Mutating a minibinder against a head-tail joining protein

The target was the head-tail joining protein from an unclassified Thioalkalivibrio, possibly just one domain of it.

Target sequence: MIDFGPMHDQLFDAFGQAVTVDGTEVQGVVHHDMEVITDAGMGDRRTMLDLRPADAQGLRAGAPVQVQGDPRTYRLDQQVSHDGHVIRWMLR

Starting binder sequence: NNYSLSFEEISRRLKEILAEILLYLIENRGKGVSPYALVDKKVKDYGLSEKERKVLINSADEYEKKYQ

Here is the predicted structure of the unmutated complex.
């Protein structure tokens, strides 16, 4: 069985950027303008933050997020997936 | 922006490619097969970016050390 854990570290190194989540700087993958379908069935665009599970322990909705190079302050809104290697949070 | 090539999609494709490379390396262990040559062929066949190439090269090197 191939353990893809080490590959995820390489992926975050290549595609990630510095983000501060609840006061802790971690490497995250930020996706702006992702199209999502809301509960009302309307299209919307959201920023998503991908984190490794170790970096996401104990995080809750409302935690502040600062993305390197972006003056806006985001907050964690909703965890949308967790596949054992990557946790995806929608930001508000 | 083109999030259709999102991190999730890139990751899935690269995992499949890496698995193919590693199986070949395992089946041919001790024969001096270069992981770099295998990765370069995949880069050409799939039109992979330099970031994707870097991930594959570094991952293959790390797994080769582990499986030696």
């Amino acid at each position: 069985m191939i353990d893809f854990g080490p590959m995820h570290d390489q992926l975050f190194d290549a595609f990630g950027q510095a983000v501060t989540v609840d006061g802790t700087e971690v490497q995250g993958v930020v996706h702006h303008d992702m199209e999502v379908i809301t509960d009302a069935g309307m299209g919307d665009r959201r920023t998503m933050l991908d984190l490794r599970p170790a970096d996401a322990q104990g995080l809750r909705a409302g935690a502040p997020v600062q993305v390197q190079g972006d003056p806006r302050t985001y907050r964690l809104d909703q965890q949308v997936s967790h596949d054992g290697h990557v946790i995806r949070w929608m930001l508000r | 922006n083109n999030y259709s090539l999102s991190f999730e999609e890139i990751s899935r494709r690269l995992k499949e490619i890496l698995a193919e490379i590693l199986l070949y390396l395992i089946e041919n262990r001790g024969k001096g097969v270069s992981p770099y040559a295998l990765v370069d062929k995949k880069v050409k066949d799939y039109g992979l970016s330099e970031k994707e190439r870097k991930v594959l090269i570094n991952s293959a090197d790390e797994y080769e050390k582990k499986y030696q």

All structures and binding effects described here come from prediction, and none was measured.

In round 1, K15D made the starting design a poorer predicted binder. K15, in the binder's first helix, had lain against target F4, M7 and H8 and hydrogen-bonded to H8. The aspartate variant could not be placed reliably on the target. Aspartate lacks both lysine's long greasy stem and its hydrogen-bond donor, and either loss may have mattered. The starting design remained the running best.

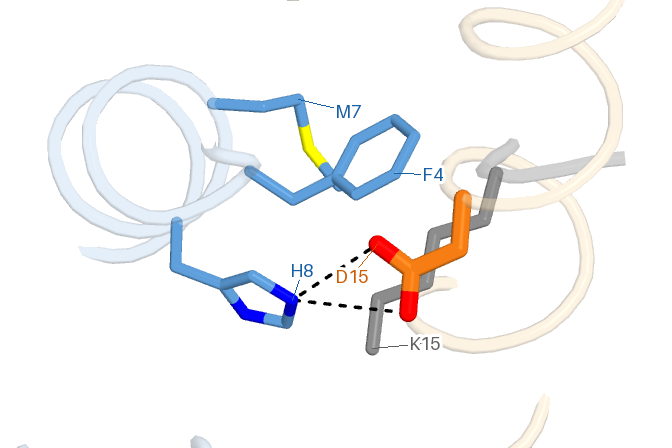
Binder K15D beside target F4, M7 and H8, with the old side chain gray, the new one orange and target residues blue. Only one of the repeated predictions is pictured each time, with dashes for its possible hydrogen bonds; the discussion ignores those that don't recur across predictions.

Round 2, V55L+N58T, was predicted to be very harmful. In the binder's third helix, V55 had nestled against target M7, Q10 and L11, while N58 hydrogen-bonded to Q10. No dependable complex emerged. Leucine may have crowded the valine's site, or the shorter threonine may have fallen short of Q10. Both were dropped.

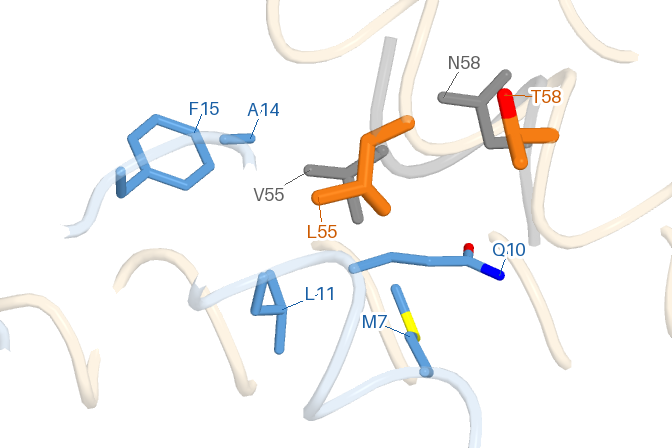
Binder V55L+N58T with target M7, Q10, L11, A14 and F15.

V55F+E62K, in round 3, gave a much poorer predicted binder and was discarded. The model again found no convincing binding mode. Binder E62 had only grazed target P6 and Q10, so I suspect the large ring at position 55, pressed against the target helix, more than the charge reversal.

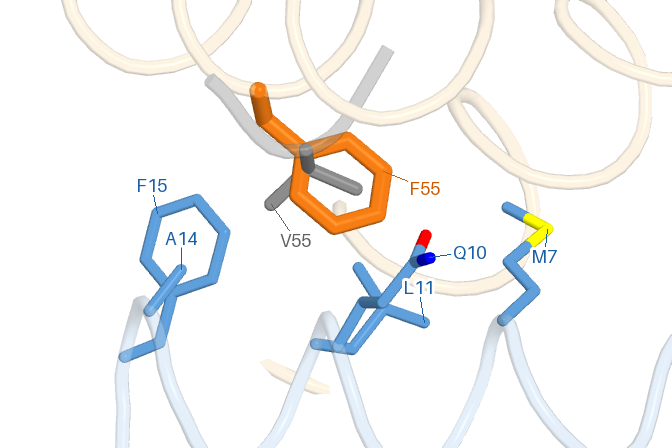
Binder V55F with target M7, Q10, L11, A14 and F15.

Round 4 brought Y3W+K54R, which was predicted to be harmless but no gain, so the running best stood. Binder position 3, in the N-terminal loop, made no lasting contact with either ring. At binder position 54, arginine just reached target D13 and A14, where lysine had held nothing. Elsewhere, binder F7 lost its contact with target F12.

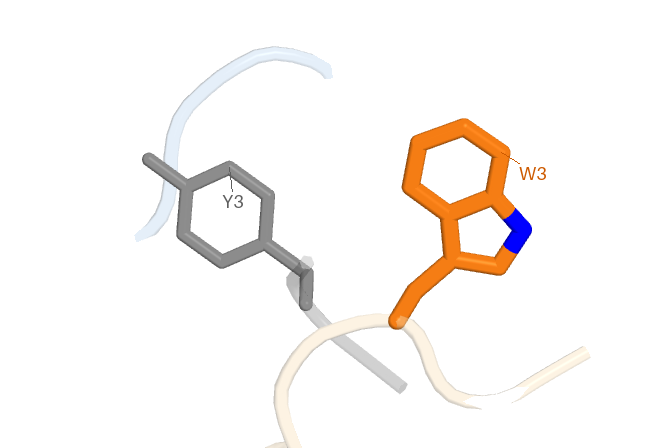
Binder Y3W, with the old binder laid onto the new pose and no target residue close enough to draw.

In round 5, E8D+L56V left predicted binding about the same and was not kept. Binder E8 had skimmed target R88; the aspartate formed a salt bridge with it but also sat near the negative target D50, perhaps offsetting the gain. Shortening binder L56 removed a faint touch on target M7. Binder F7 also let go of target F12, and binder K15 of target H8.

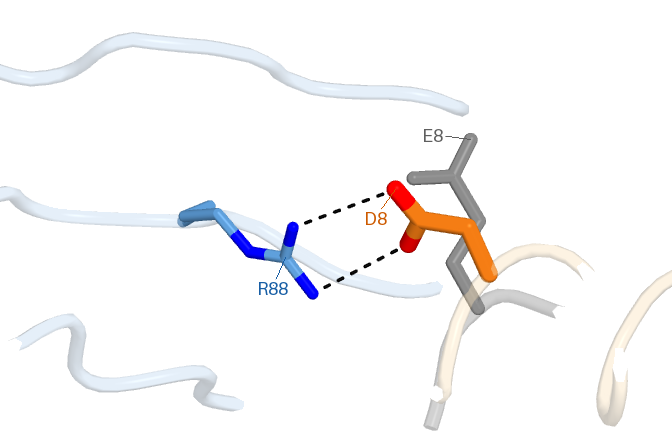
Binder E8D beside target R88.

K54N+E62W was predicted to be neutral in round 6 and was set aside. Binder position 54 stayed clear of the target. The tryptophan lay against target P6, a natural partner for an aromatic face, but binder L22 lost its contact with target I2, so one hydrophobic contact may simply have replaced another.

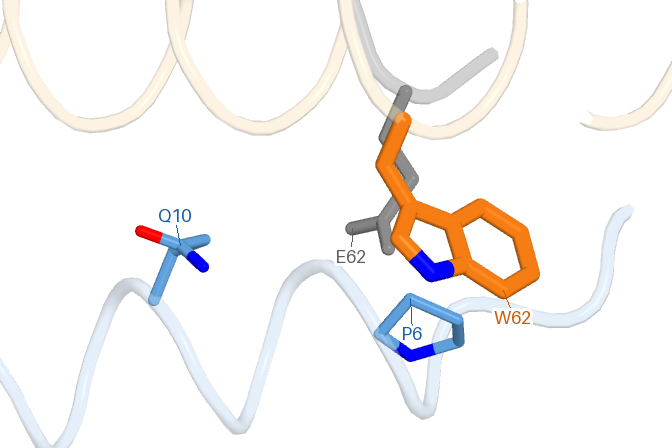
Binder E62W with target P6 and Q10.

Round 7 tried K51Y+V55L and produced a far poorer predicted binder, which was rejected. Binder K51, in the third helix, had rested on target F15, a turn away from V55. Tyrosine could in principle pair with that ring, but with no trustworthy complex, and V55 changed too, its own effect could not be read.

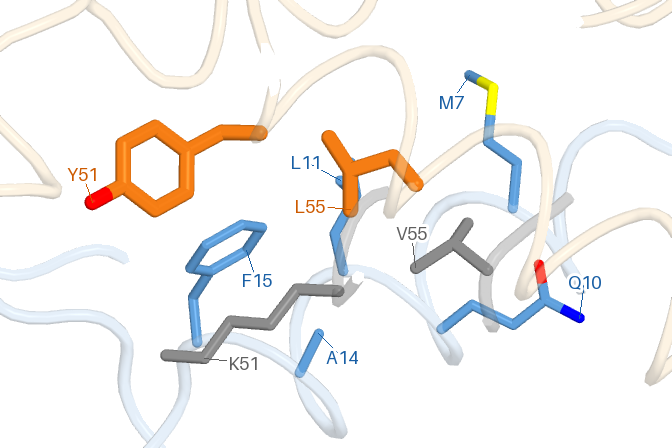
Binder K51Y+V55L with target M7, Q10, L11, A14 and F15.

V55L alone, in round 8, was predicted to be severely harmful. Where valine had fitted against target M7, Q10 and L11, one extra carbon and a shifted branch point left the binder without a credible placement. This mutation was enough to account for rounds 2 and 7. Since leucine and phenylalanine are both hydrophobic, the likely problem was shape and room. Valine stayed.

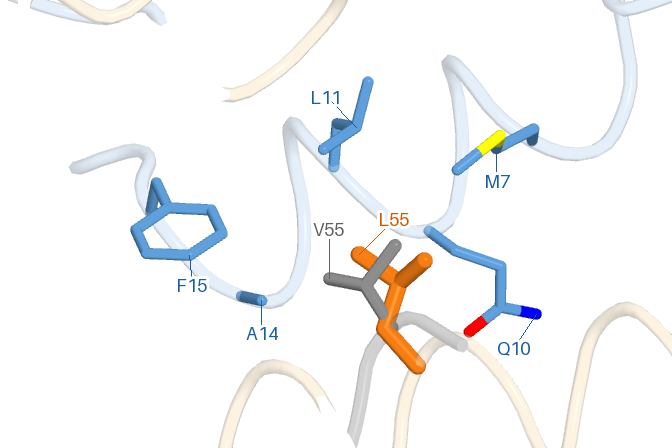
Binder V55L with target M7, Q10, L11, A14 and F15.

Round 9, E62Q, was predicted to be harmless, without displacing the running best. Glutamine brushed target P6 and Q10 just as glutamate had, and binder K15 stopped leaning on target H8. The negative charge at binder position 62 appeared dispensable.

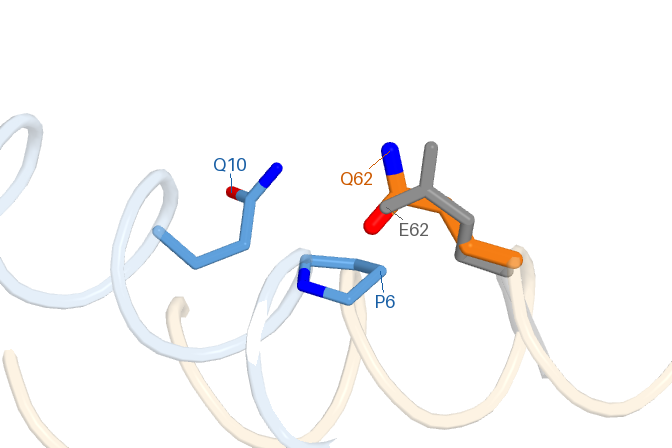
Binder E62Q with target P6 and Q10.

With Y3K in round 10, the design was neither a better nor a poorer predicted binder, and tyrosine was retained. Neither side chain held on to the target, which probably explains why an aromatic ring could be traded for a positive charge so freely.

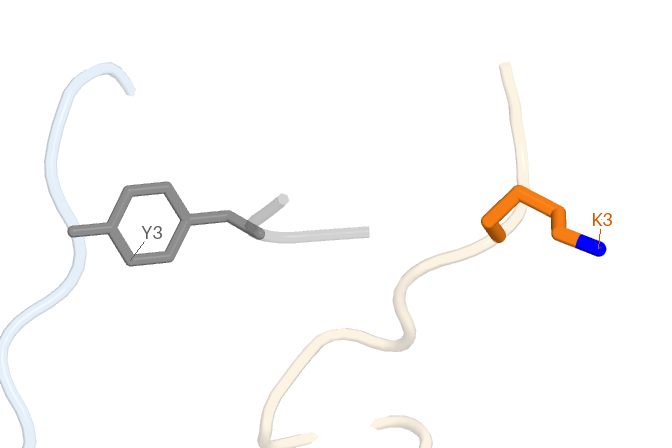
Binder Y3K, with the old binder laid onto the new pose and no target residue near enough to show.

Round 11 paired K54L+Y67F, and the pair was predicted to make little difference. Leucine at binder position 54 found no steady partner. Near the binder's C-terminus, Y67 had made only a glancing contact with target I2, which phenylalanine did not maintain. Neither mutation was adopted.

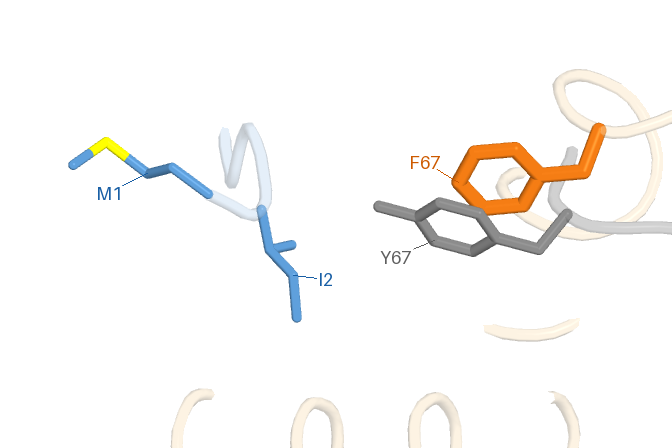
Binder Y67F near target M1 and I2.

E52A+S59V, in round 12, was predicted to be harmful and was dropped. Both positions lie in the binder's third helix, where E52 had lightly touched target F15, and S59 target M7 and Q10. The variant's placement was uncertain, and such slight contacts do not explain the loss. A branched valine may have been cramped in the serine's place, but the two mutations were not separated.

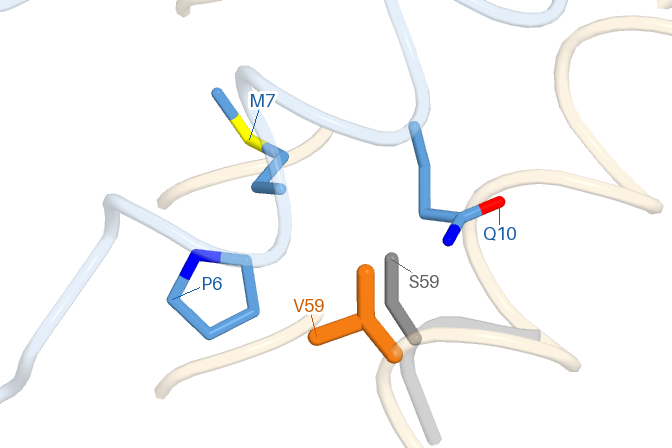
Binder S59V with target P6, M7 and Q10.

In round 13, K15W+S59H yielded a much poorer predicted binder, leaving the running best unchanged. Both mutations put rings near target M7, one replacing the flexible lysine that also served target F4 and H8, the other a small serine. No reliable complex was found. Crowding is plausible, though I cannot assign it to either ring.

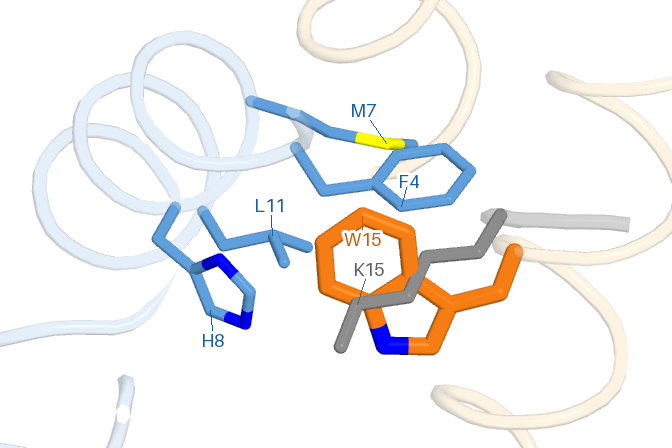
Binder K15W with target F4, M7, H8 and L11, the variant laid onto the earlier design's pose.

Round 14, Y3R+Y67F, was predicted to be harmless and no more, so it was not taken forward. Arginine at binder position 3 stayed off the target, like the other residues tried there. The marginal contact of binder position 67 with target I2 vanished again, as did that of binder F7 with target F12.

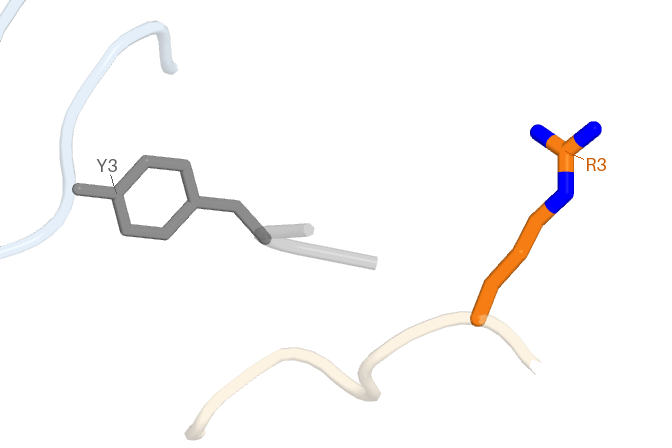
Binder Y3R, with the old binder laid onto the new pose and no target residue within drawing range.

K54R+E62S had no appreciable predicted effect in round 15, and the starting design remained the running best. The binder's new arginine settled against target A14, while the serine kept only a light touch on target P6. A small gain may have balanced a small loss, or both positions may be too peripheral to count for much.

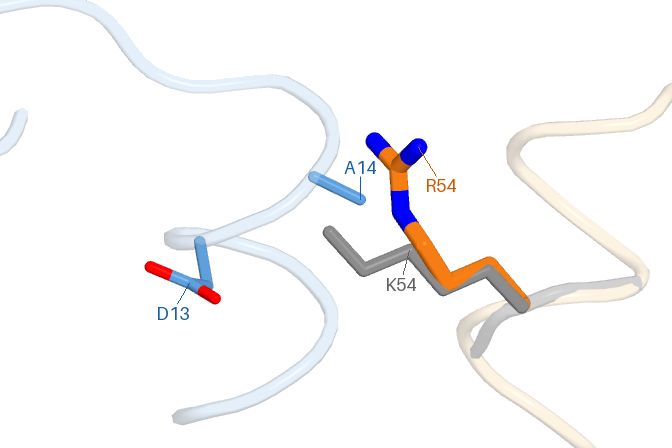
Binder K54R with target D13 and A14.

Round 16 tested S11A, which gave a better predicted binder and became the running best. In the binder's first helix, serine had grazed target H8 and L11; alanine grazed these and M7 too. Around it, binder S59 closed onto target M7, while binder V55 came off M7 and binder K15 lost its packing and hydrogen bond with target H8. The contacts alone do not explain the gain. Alanine favors a helix more than serine does, and removing a hydroxyl beside hydrophobic side chains may have helped.

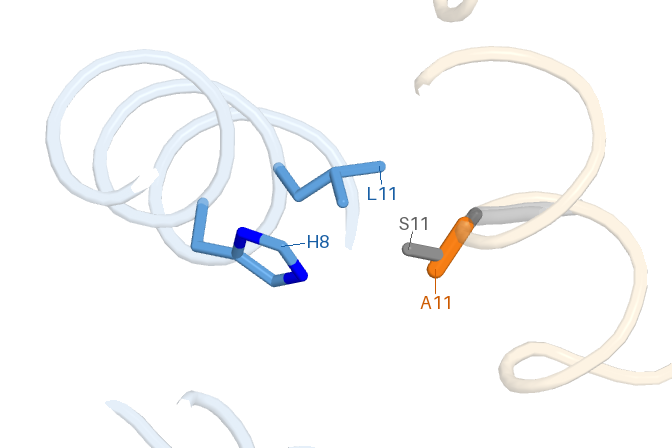
Binder S11A with target H8 and L11.

Added to that design in round 17, E8L+R12E was predicted to be helpful, and the running best took on both. Binder E8, which by then formed a salt bridge with target R88, gave way to a leucine lying against target V86 and R88. Binder position 12 had no steady contact before or after, and binder E62 lost a hydrogen bond to target Q10 present in the S11A design. Nonpolar packing on the valine and the arginine's stem is the visible candidate for the gain, although R12E could have contributed through overall charge.

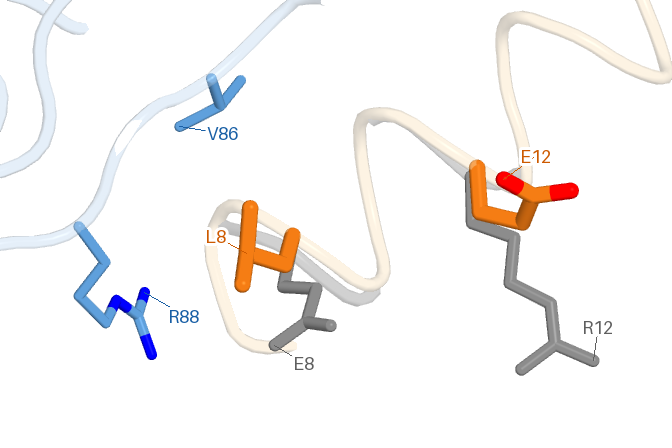
Binder E8L+R12E with target V86 and R88.

Round 18 added S6D+K54R, making a better predicted binder that became the new running best. In the loop just before the binder's first helix, S6 had held no target residue; aspartate formed a salt bridge with target R88, despite lying close to target D50. Binder R54 again rested on target A14, and binder L14 lost a contact with target M7. K54R had appeared in two neutral pairs, which points toward S6D, but neither was tested alone. The design now had both an acid and a leucine engaging target R88.

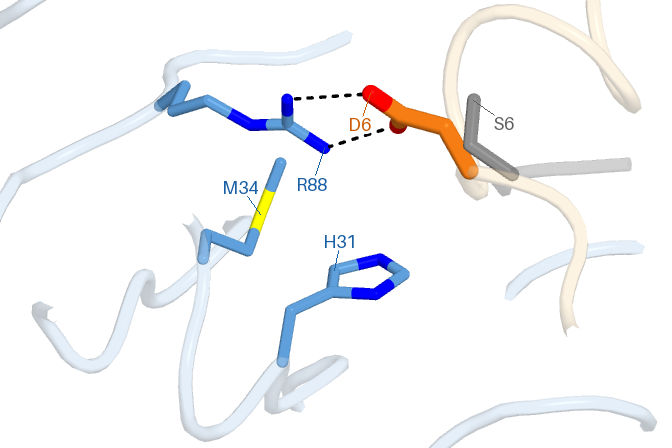
Binder S6D with target H31, M34 and R88.

In round 19, L8E+L18D was predicted to be strongly harmful and was rejected. The restored glutamate formed a salt bridge with target R88 and a hydrogen bond to target S81, but gave up target V86 and approached target D50. Binder L18 had covered target F4 and M7; aspartate kept only M7. Binder K15 regained target H8, and binder V55 replaced S59 on target M7. Putting a charge on a hydrophobic patch seems the likelier culprit, since earlier designs had tolerated E8, though they lacked the neighboring acid at binder position 6.

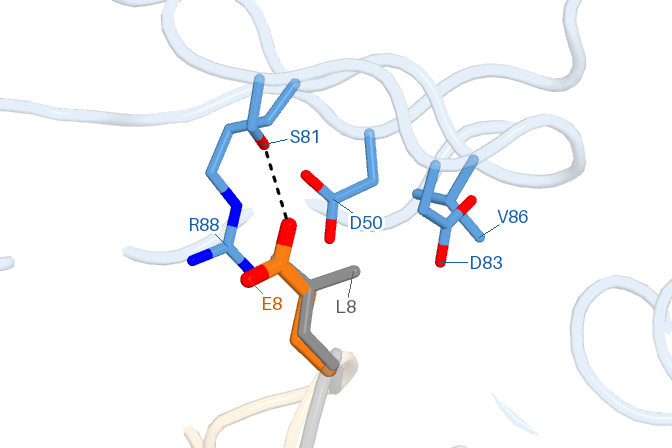
Binder L8E with target D50, S81, D83, V86 and R88.

The best design overall came from round 18 and carried S6D+E8L+S11A+R12E+K54R. It was a far better predicted binder than the starting design, with a confidently modelled interface.

Final binder sequence: NNYSLDFLEIAERLKEILAEILLYLIENRGKGVSPYALVDKKVKDYGLSEKERRVLINSADEYEKKYQ

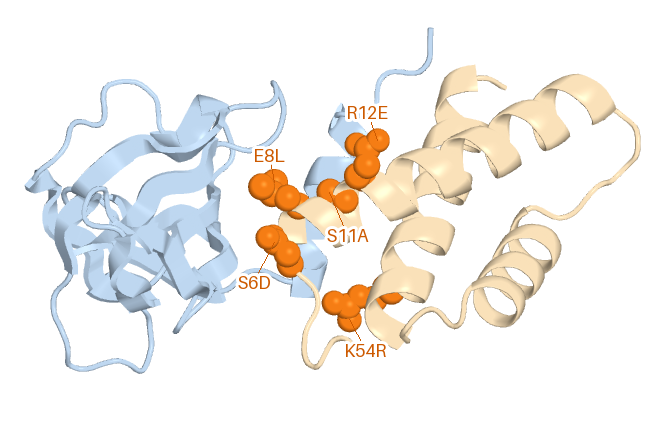
The whole final complex, with the target pale blue, the binder pale orange and side chains that differ from the start as orange spheres.

Taken together, the predictions favored hydrophobic cover for the target's N-terminal helix and the strands beside it. Binder F7, never mutated, had the broadest reach, lying against target L11, F12, F15, V29, H31, D50 and V86, with a backbone hydrogen bond to H31. Binder I10 and K51 covered target F15, binder K15 and L18 covered target F4 and M7, and binder L22 and Y63 met target I2. Hydrogen bonds ran from binder N58 to target Q10 and from binder Y63 to the backbone of target D3.

Against the target helix, the predictions favored compact binder side chains: valine at 55, alanine at 11 and, less certainly, serine at 59. At the strand edge they favored leucine at binder position 8 on target V86, with aspartate at binder position 6 pairing with target R88, though both arrived alongside other mutations. They argued against enlarging binder V55, against aspartate at binder position 15 and probably 18, and tentatively against rings at 15 or 59. Binder positions 3, 54, 62 and 67 accepted varied changes with little sign of predicted benefit.